The binding site on this Rha family transcriptional regulator poses a mixed chemical problem. Short helices and the loops around them place methionine, proline and aromatic side chains close to arginines and a glutamate, so a binder has to cover greasy surface while accommodating charges of both signs. The binder here is a nanobody (VHH) of 116 residues. All structures and outcomes come from model predictions, and experiments might show different effects on binding.

Target sequence: MKALNKAIKAAGSARALALKLGVSPMTVSYWQSRSSGVVPAERVISIFQITGVTPHELRPDLYPSPSDGVADVKQL

Starting nanobody: QVQLVESGGGLVQPGGRLRLSCAASGFTSSIVIMQWYRQSPGTERELVAAILIDDGNTDYGDSVKGRFTISRDNAKTTVYLEMNSLKPEDTATYYCSAETPLSTYWGRGTQVTVSS

A model of the two together, with the target as the first chain:
């Protein structure tokens, strides 16, 4: 929940985040309301690149260390 | 195994119509959103249309509004993209995507070519 809210704030709005990610605003609204702020694994790096919110913050189950996914953000 | 299988692509003349289908199978988690993206060589993937599976709410890319319609079957396992008034700039590989709460899945794509 906290990480998604940080990402939305950094992007300016949920709509702005959706536009930058290339997804429908319905997708971001779903993450907020029905997914408890959990984003799909495949969106983590893109959200990090757009907002600076780290992979560890977004999906700590996949990126258990604070530096996981940070230094090698060149592949998508 | 999770699968998304697109079909219905092909060669069509400008002004023509096509209907794409995407069949989802093997999902153990609920599919929340299904989507169509497209990509031409040298460009980034572009959202074409999205549908919330449970309530049927839809969204469309600006370039296709009024020409394309996304829908789903009664069983909520297949989505369709009705493409009308096709233009050469609609030429692309069209990809089906499905999102569950934890993951995003992609099909292999189907080619749509709009040319005289």

Residues are numbered sequentially along each chain, with no antibody numbering scheme. At the start, the nanobody's CDR1 lies against target Thr27 and Tyr30, its CDR2 meets Ser24, Met26 and Arg34, and its CDR3 runs along Ala41, Glu42 and Arg43. In the framework, Tyr37 hydrogen-bonds to the backbone of target Gly22, and Leu47 rests on target Ser24. Every mutation is in the nanobody, and each mutant is compared with the parent sequence, the best design up to that point.

Ile51→Val shortens a CDR2 residue that only grazes target Met26. The mutant is predicted to bind about as tightly as the parent sequence, which stays in place. Valine keeps the same faint contact, suggesting that the missing carbon contributes little to the interface.

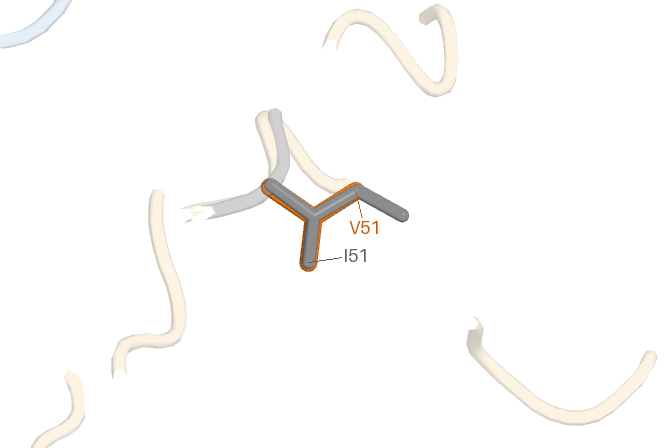
Ile51→Val, with no target residue close enough to draw; in the close-ups the old side chain is gray, the new one orange and target residues blue. These views use one predicted model apiece and draw its polar contacts as dashes; only those that persist from model to model count as bonds in the text.

Ala50→Phe puts an aromatic ring at a CDR2 position in marginal contact with target Ser24 and Met26. This variant's predicted affinity is lower, and it is set aside. The model cannot place it on the target with confidence. One plausible reading is that the space beside these two target residues holds a methyl group but not a ring.

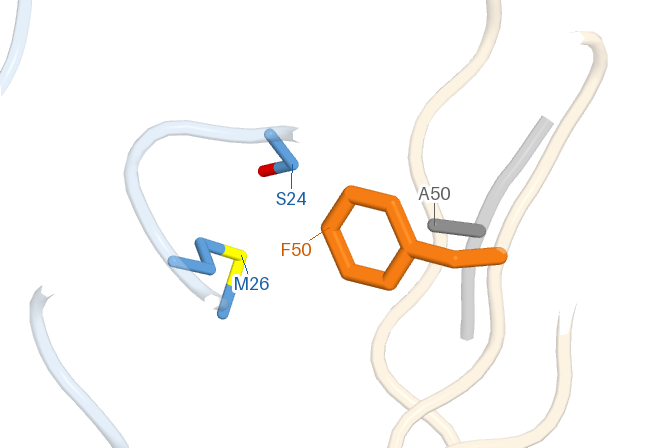
Ala50→Phe, with target Ser24 and Met26.

Val32→Leu lengthens the CDR1 side chain that rests against target Tyr30. The mutation is expected to weaken the complex, so valine stays. No reliable binding geometry emerges, and there are no new contacts to explain the loss. Both residues are hydrophobic, so the difference may lie in how leucine's shape fits against the ring.

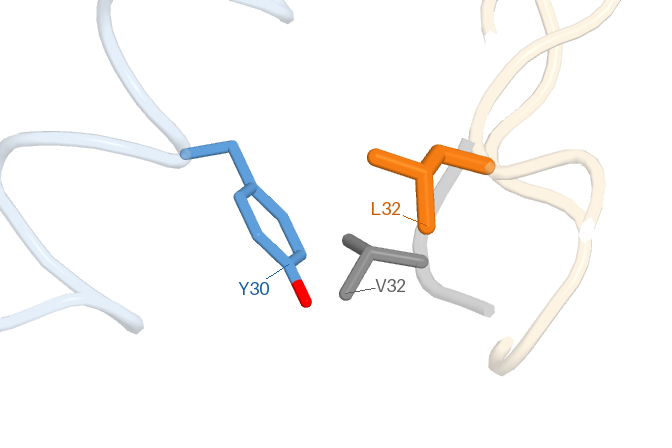
Val32→Leu, with target Tyr30.

Leu52→Met alters a CDR2 residue that sits against target Met26. Predicted binding is preserved, and the parent sequence is retained. Methionine brushes target Met26, Tyr30 and Arg34, so the flexible chain seems to trade a close contact for looser, more scattered ones of similar worth.

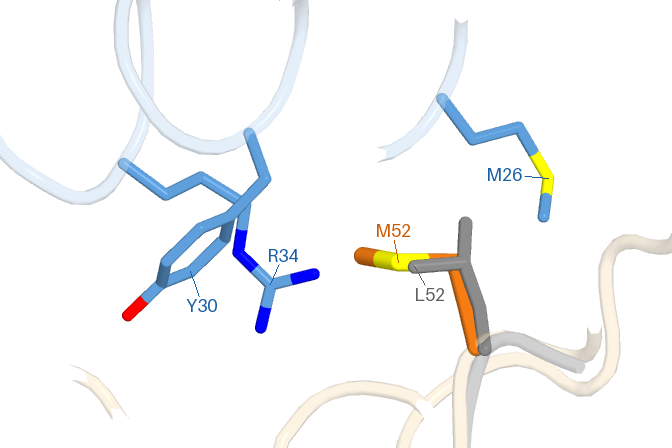
Leu52→Met, with target Met26, Tyr30 and Arg34.

Thr104→Lys adds a positive charge in CDR3, where threonine lies against target Glu42 and hydrogen-bonds to it through the backbone. The mutant is predicted to bind less tightly and is dropped. Its placement on the target is uncertain. Lysine might look like a partner for Glu42, but target Arg43 is next door and could repel it.

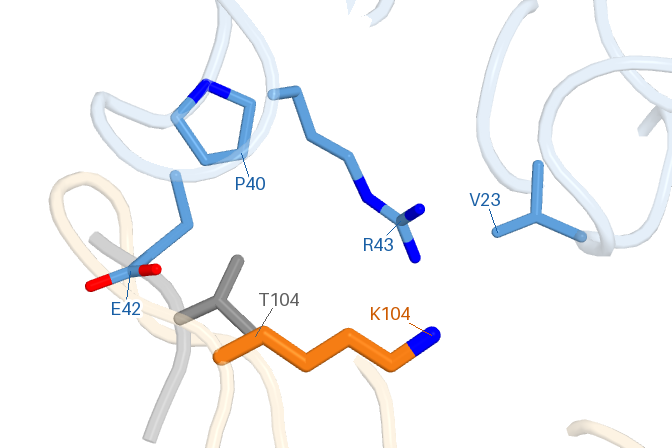
Thr104→Lys, with target Val23, Pro40, Glu42 and Arg43.

Ser103→His enlarges a CDR3 residue that only skims target Pro40 and Glu42. Predicted affinity is higher, and this mutant becomes the parent sequence. Histidine hydrogen-bonds to Glu42 and lays its ring against that residue. The likely advantage is a side chain long enough to reach the glutamate, offering both a donor and a flat contact surface.

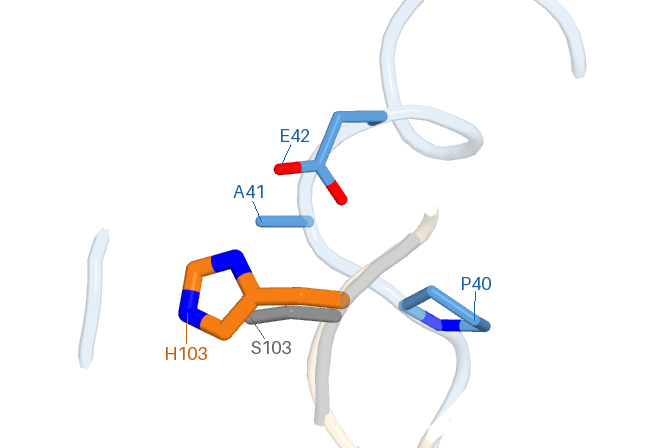
Ser103→His, with target Pro40, Ala41 and Glu42.

Glu99→Lys reverses the charge of a CDR3 residue that contacts target Pro40 and forms a salt bridge with target Arg43. The mutation is expected to weaken the complex greatly and is not kept. The model finds no dependable arrangement for the pair. Presumably the loss of the salt bridge is compounded by bringing a positive charge up to the arginine.

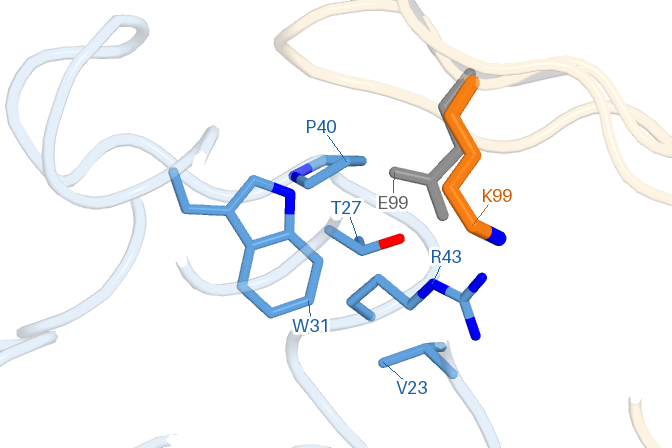
Glu99→Lys laid onto the parent sequence's pose, with target Val23, Thr27, Trp31, Pro40 and Arg43.

Asn57→Tyr places a large ring at a CDR2 position on the fringe of target Met26. Predicted binding is sharply diminished, so asparagine remains. With the mutant's position unresolved, the cause is a guess, but a broad, rigid ring may not fit beside the methionine. Even a residue with little contact can be costly to replace.

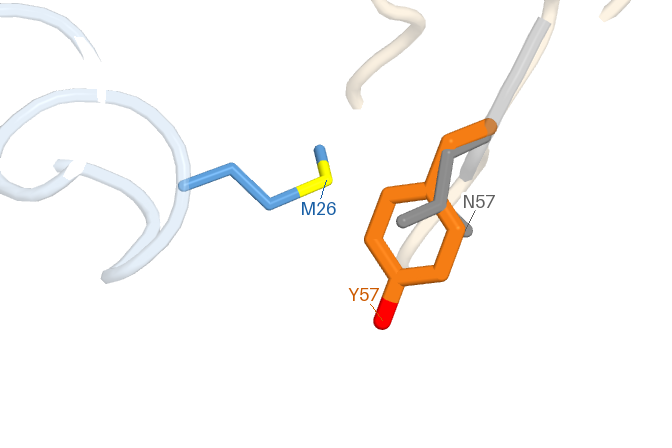
Asn57→Tyr laid onto the parent sequence's pose, with target Met26.

Glu99→Ile swaps the acid that meets target Pro40 and Arg43 for a branched hydrocarbon. This is predicted to leave the nanobody binding far less tightly, and glutamate is retained. Again no trustworthy complex is obtained. Isoleucine carries no charge, so repulsion cannot account for both results at this position; their common feature is the loss of the carboxylate that pairs with Arg43.

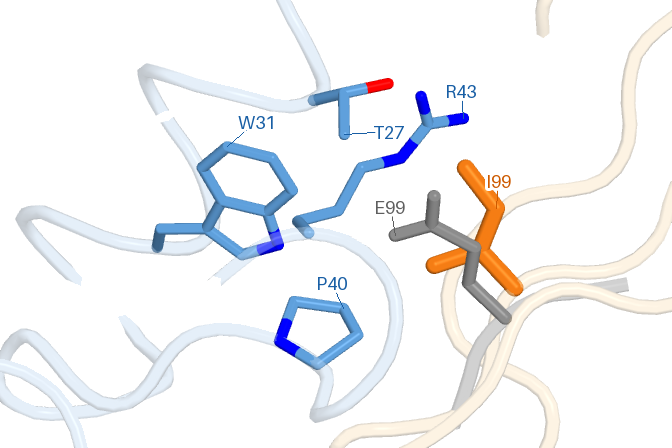
Glu99→Ile, with target Thr27, Trp31, Pro40 and Arg43.

Asn57→Met replaces the amide that lightly touches target Met26 with a longer, nonpolar chain. The variant's computed affinity is similar, and the parent sequence stands. The new side chain settles against Met26, though the closer contact brings no clear gain. A slender, flexible chain can apparently adapt to a space that tyrosine cannot.

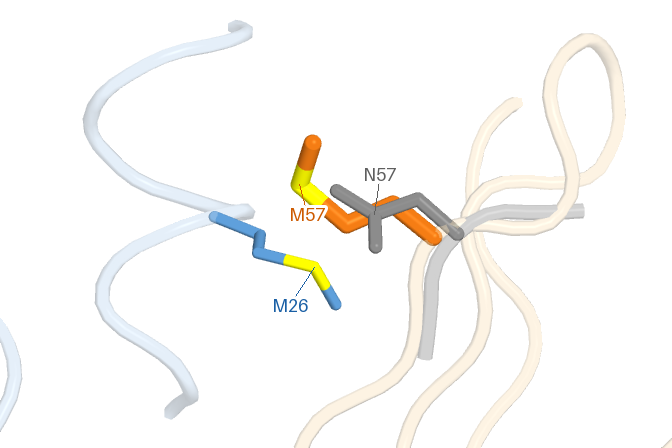
Asn57→Met, with target Met26.

Thr104→Ala trims the CDR3 residue that lies against target Glu42 and makes a backbone hydrogen bond to it. The mutation is expected to strengthen the complex and is carried forward alongside His103. The backbone bond survives, while the side-chain contact goes. Elsewhere, nanobody Trp106 now meets target Glu42 and Arg43, and nanobody Ile33 reaches target Tyr30, although the bond from nanobody Tyr37 to target Gly22 is lost. Removing threonine's hydroxyl or its branch next to the backbone may let the loop settle more favorably.

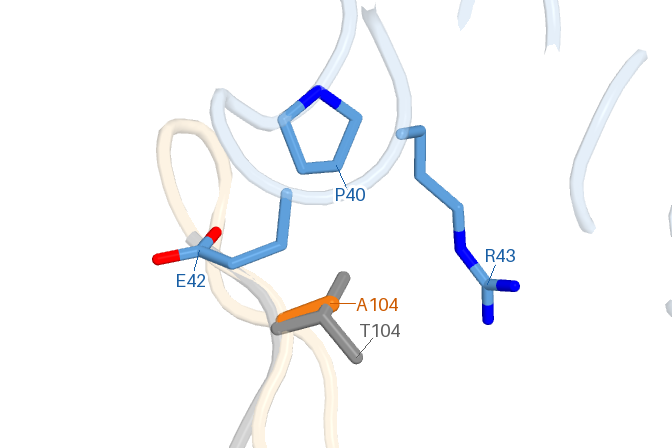
Thr104→Ala, with target Pro40, Glu42 and Arg43.

Asp54→Tyr + Asp59→Ser + Leu102→Ile changes CDR2 and CDR3 together. In the parent sequence, Asp54 only brushes target Arg34, its starting salt-bridge partner; Asp59 hydrogen-bonds to target Ser24 and contacts Met26; and Leu102 makes a backbone-to-backbone hydrogen bond with target Ala41. Predicted binding is greatly diminished, and none of the three is kept. The mutant has no well-defined position on the target. Losing the Asp59 interactions, adding bulk near Arg34 or branching beside the backbone bond could each contribute, and the effects cannot be separated.

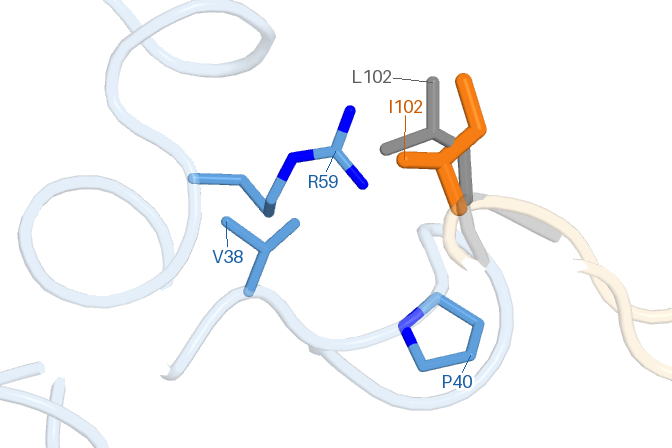
Leu102→Ile from the triple mutant, with target Val38, Pro40 and Arg59.

Leu102→Tyr puts a ring on the CDR3 residue whose backbone pairs with target Ala41. The mutant is expected to bind about as tightly, so leucine stays. Tyrosine keeps that pairing, leans on target Val38 and adds a backbone hydrogen bond involving target Arg59. These additions bring no clear benefit, suggesting that the position works mainly through its main chain.

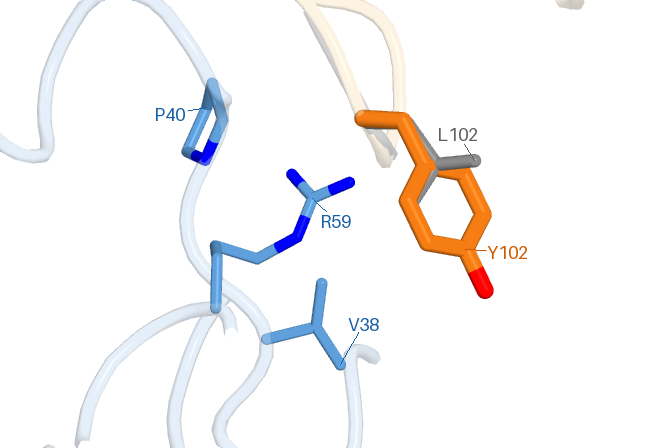
Leu102→Tyr, with target Val38, Pro40 and Arg59.

Val32→Phe introduces an aromatic side chain where CDR1 rests on target Tyr30. Predicted affinity is similar, and the parent sequence is unchanged. Phenylalanine covers target Thr27 as well as Tyr30, while nanobody Ile33 gives up Tyr30 and picks up target Met26. Since this larger residue is tolerated, size alone cannot explain the leucine result. A flat ring may suit the surface better, though the contacts do not settle the question.

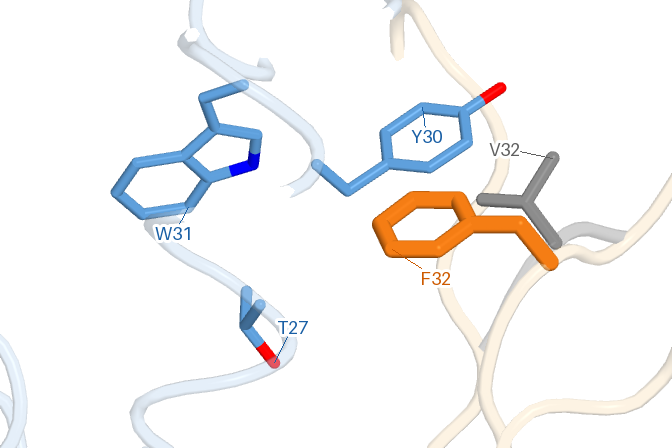
Val32→Phe, with target Thr27, Tyr30 and Trp31.

Asn57→Ser + Leu102→Ser + His103→Ser shrinks three side chains. Asn57 grazes target Met26, Leu102 pairs with the backbone of target Ala41, and His103 lies against target Glu42 and hydrogen-bonds to it. The combination is expected to weaken the complex and is discarded. Ser57 still grazes Met26, and Ser102 keeps the Ala41 bond while adding a backbone bond with target Arg59. Ser103, however, only skims target Pro40, Ala41 and Glu42. Nanobody Trp106 loses its contacts with Glu42 and Arg43, while nanobody Pro101 gains a backbone bond to target Ser35. Undoing the earlier histidine gain is a likely contributor, but the other mutations may share the cost.

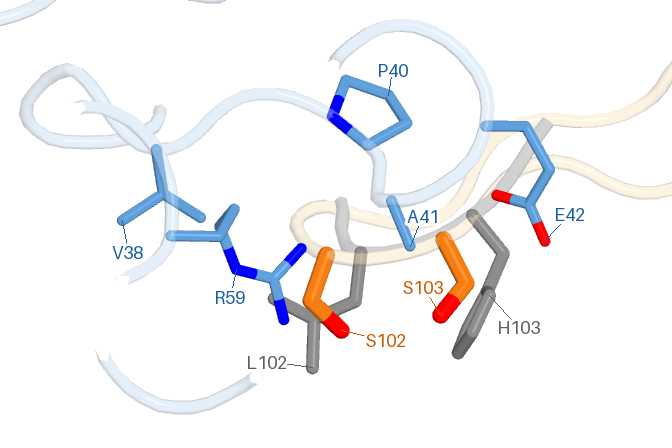
Leu102→Ser + His103→Ser from the triple mutant, with target Val38, Pro40, Ala41, Glu42 and Arg59.

Leu52→Met + Leu102→Tyr + Ala104→Leu alters the residue resting on target Met26 and those making backbone bonds with target Ala41 and Glu42. Predicted binding is enhanced, and the mutant becomes the parent sequence. Met52 lies against Met26, Tyr102 contacts target Val38, and Leu104 covers Glu42 and Arg43, with both backbone bonds intact. Nanobody Tyr37 regains its bond to target Gly22, and nanobody Asp59 and Glu99 make close contact with target Ser24 and Pro40, respectively. Nanobody Ile33 leaves Tyr30, and Trp106 leaves the surface that Leu104 now covers. Leucine may suit the hydrocarbon stems of the two charged target residues. Met52 and Tyr102 each made little difference singly, but Leu104 is never tested alone, so the gain belongs to the combination.

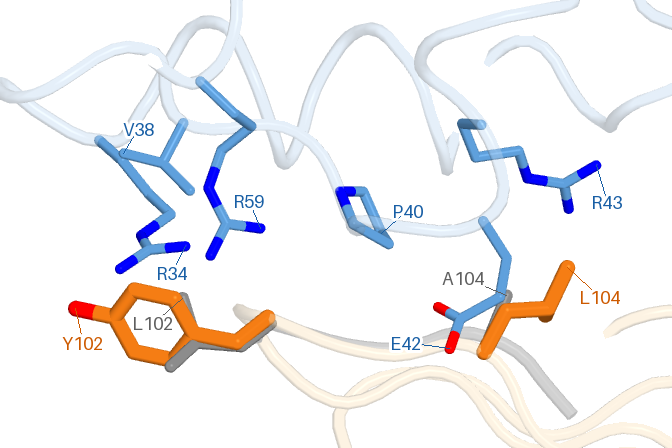
Leu102→Tyr + Ala104→Leu from the triple mutant, with target Arg34, Val38, Pro40, Glu42, Arg43 and Arg59.

This mutant is the best design overall and differs from the start by Leu52→Met + Leu102→Tyr + Ser103→His + Thr104→Leu. It is predicted to bind far better than the starting nanobody, although confidence in its modelled interface is only moderate.

Final nanobody: QVQLVESGGGLVQPGGRLRLSCAASGFTSSIVIMQWYRQSPGTERELVAAIMIDDGNTDYGDSVKGRFTISRDNAKTTVYLEMNSLKPEDTATYYCSAETPYHLYWGRGTQVTVSS

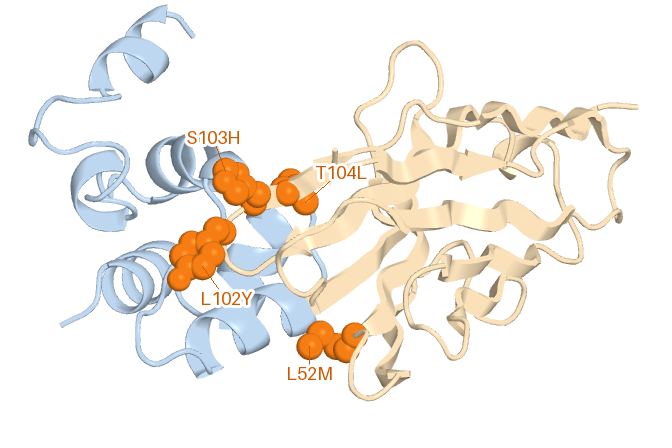
The whole final complex, with the target in pale blue, the nanobody in pale orange and the side chains that differ from the start as orange spheres.

The predictions favor, above all, a CDR3 matched to the target's Pro40 to Arg43 stretch. Nanobody position 99 wants glutamate, which pairs with target Arg43 and, in the final model, also hydrogen-bonds to target Trp31. Position 103 favors histidine over serine against target Glu42. Positions 102 and 104 supply backbone bonds to target Ala41 and Glu42, with leucine or tyrosine acceptable at 102 and a nonpolar side chain preferred at 104, either alanine or, in the final combination, leucine.

Around target Met26 and Tyr30, the predictions favor preserving the existing fit: alanine at nanobody position 50, leucine or methionine at 52, asparagine or methionine at 57, and valine or phenylalanine at 32. Nanobody Asp59, hydrogen-bonded to target Ser24, is a sensible residue to keep, though it is never changed alone. The mutations to avoid are those that remove the acid at 99, put lysine near target Arg43, place an aromatic ring at 50 or 57, or put leucine at 32.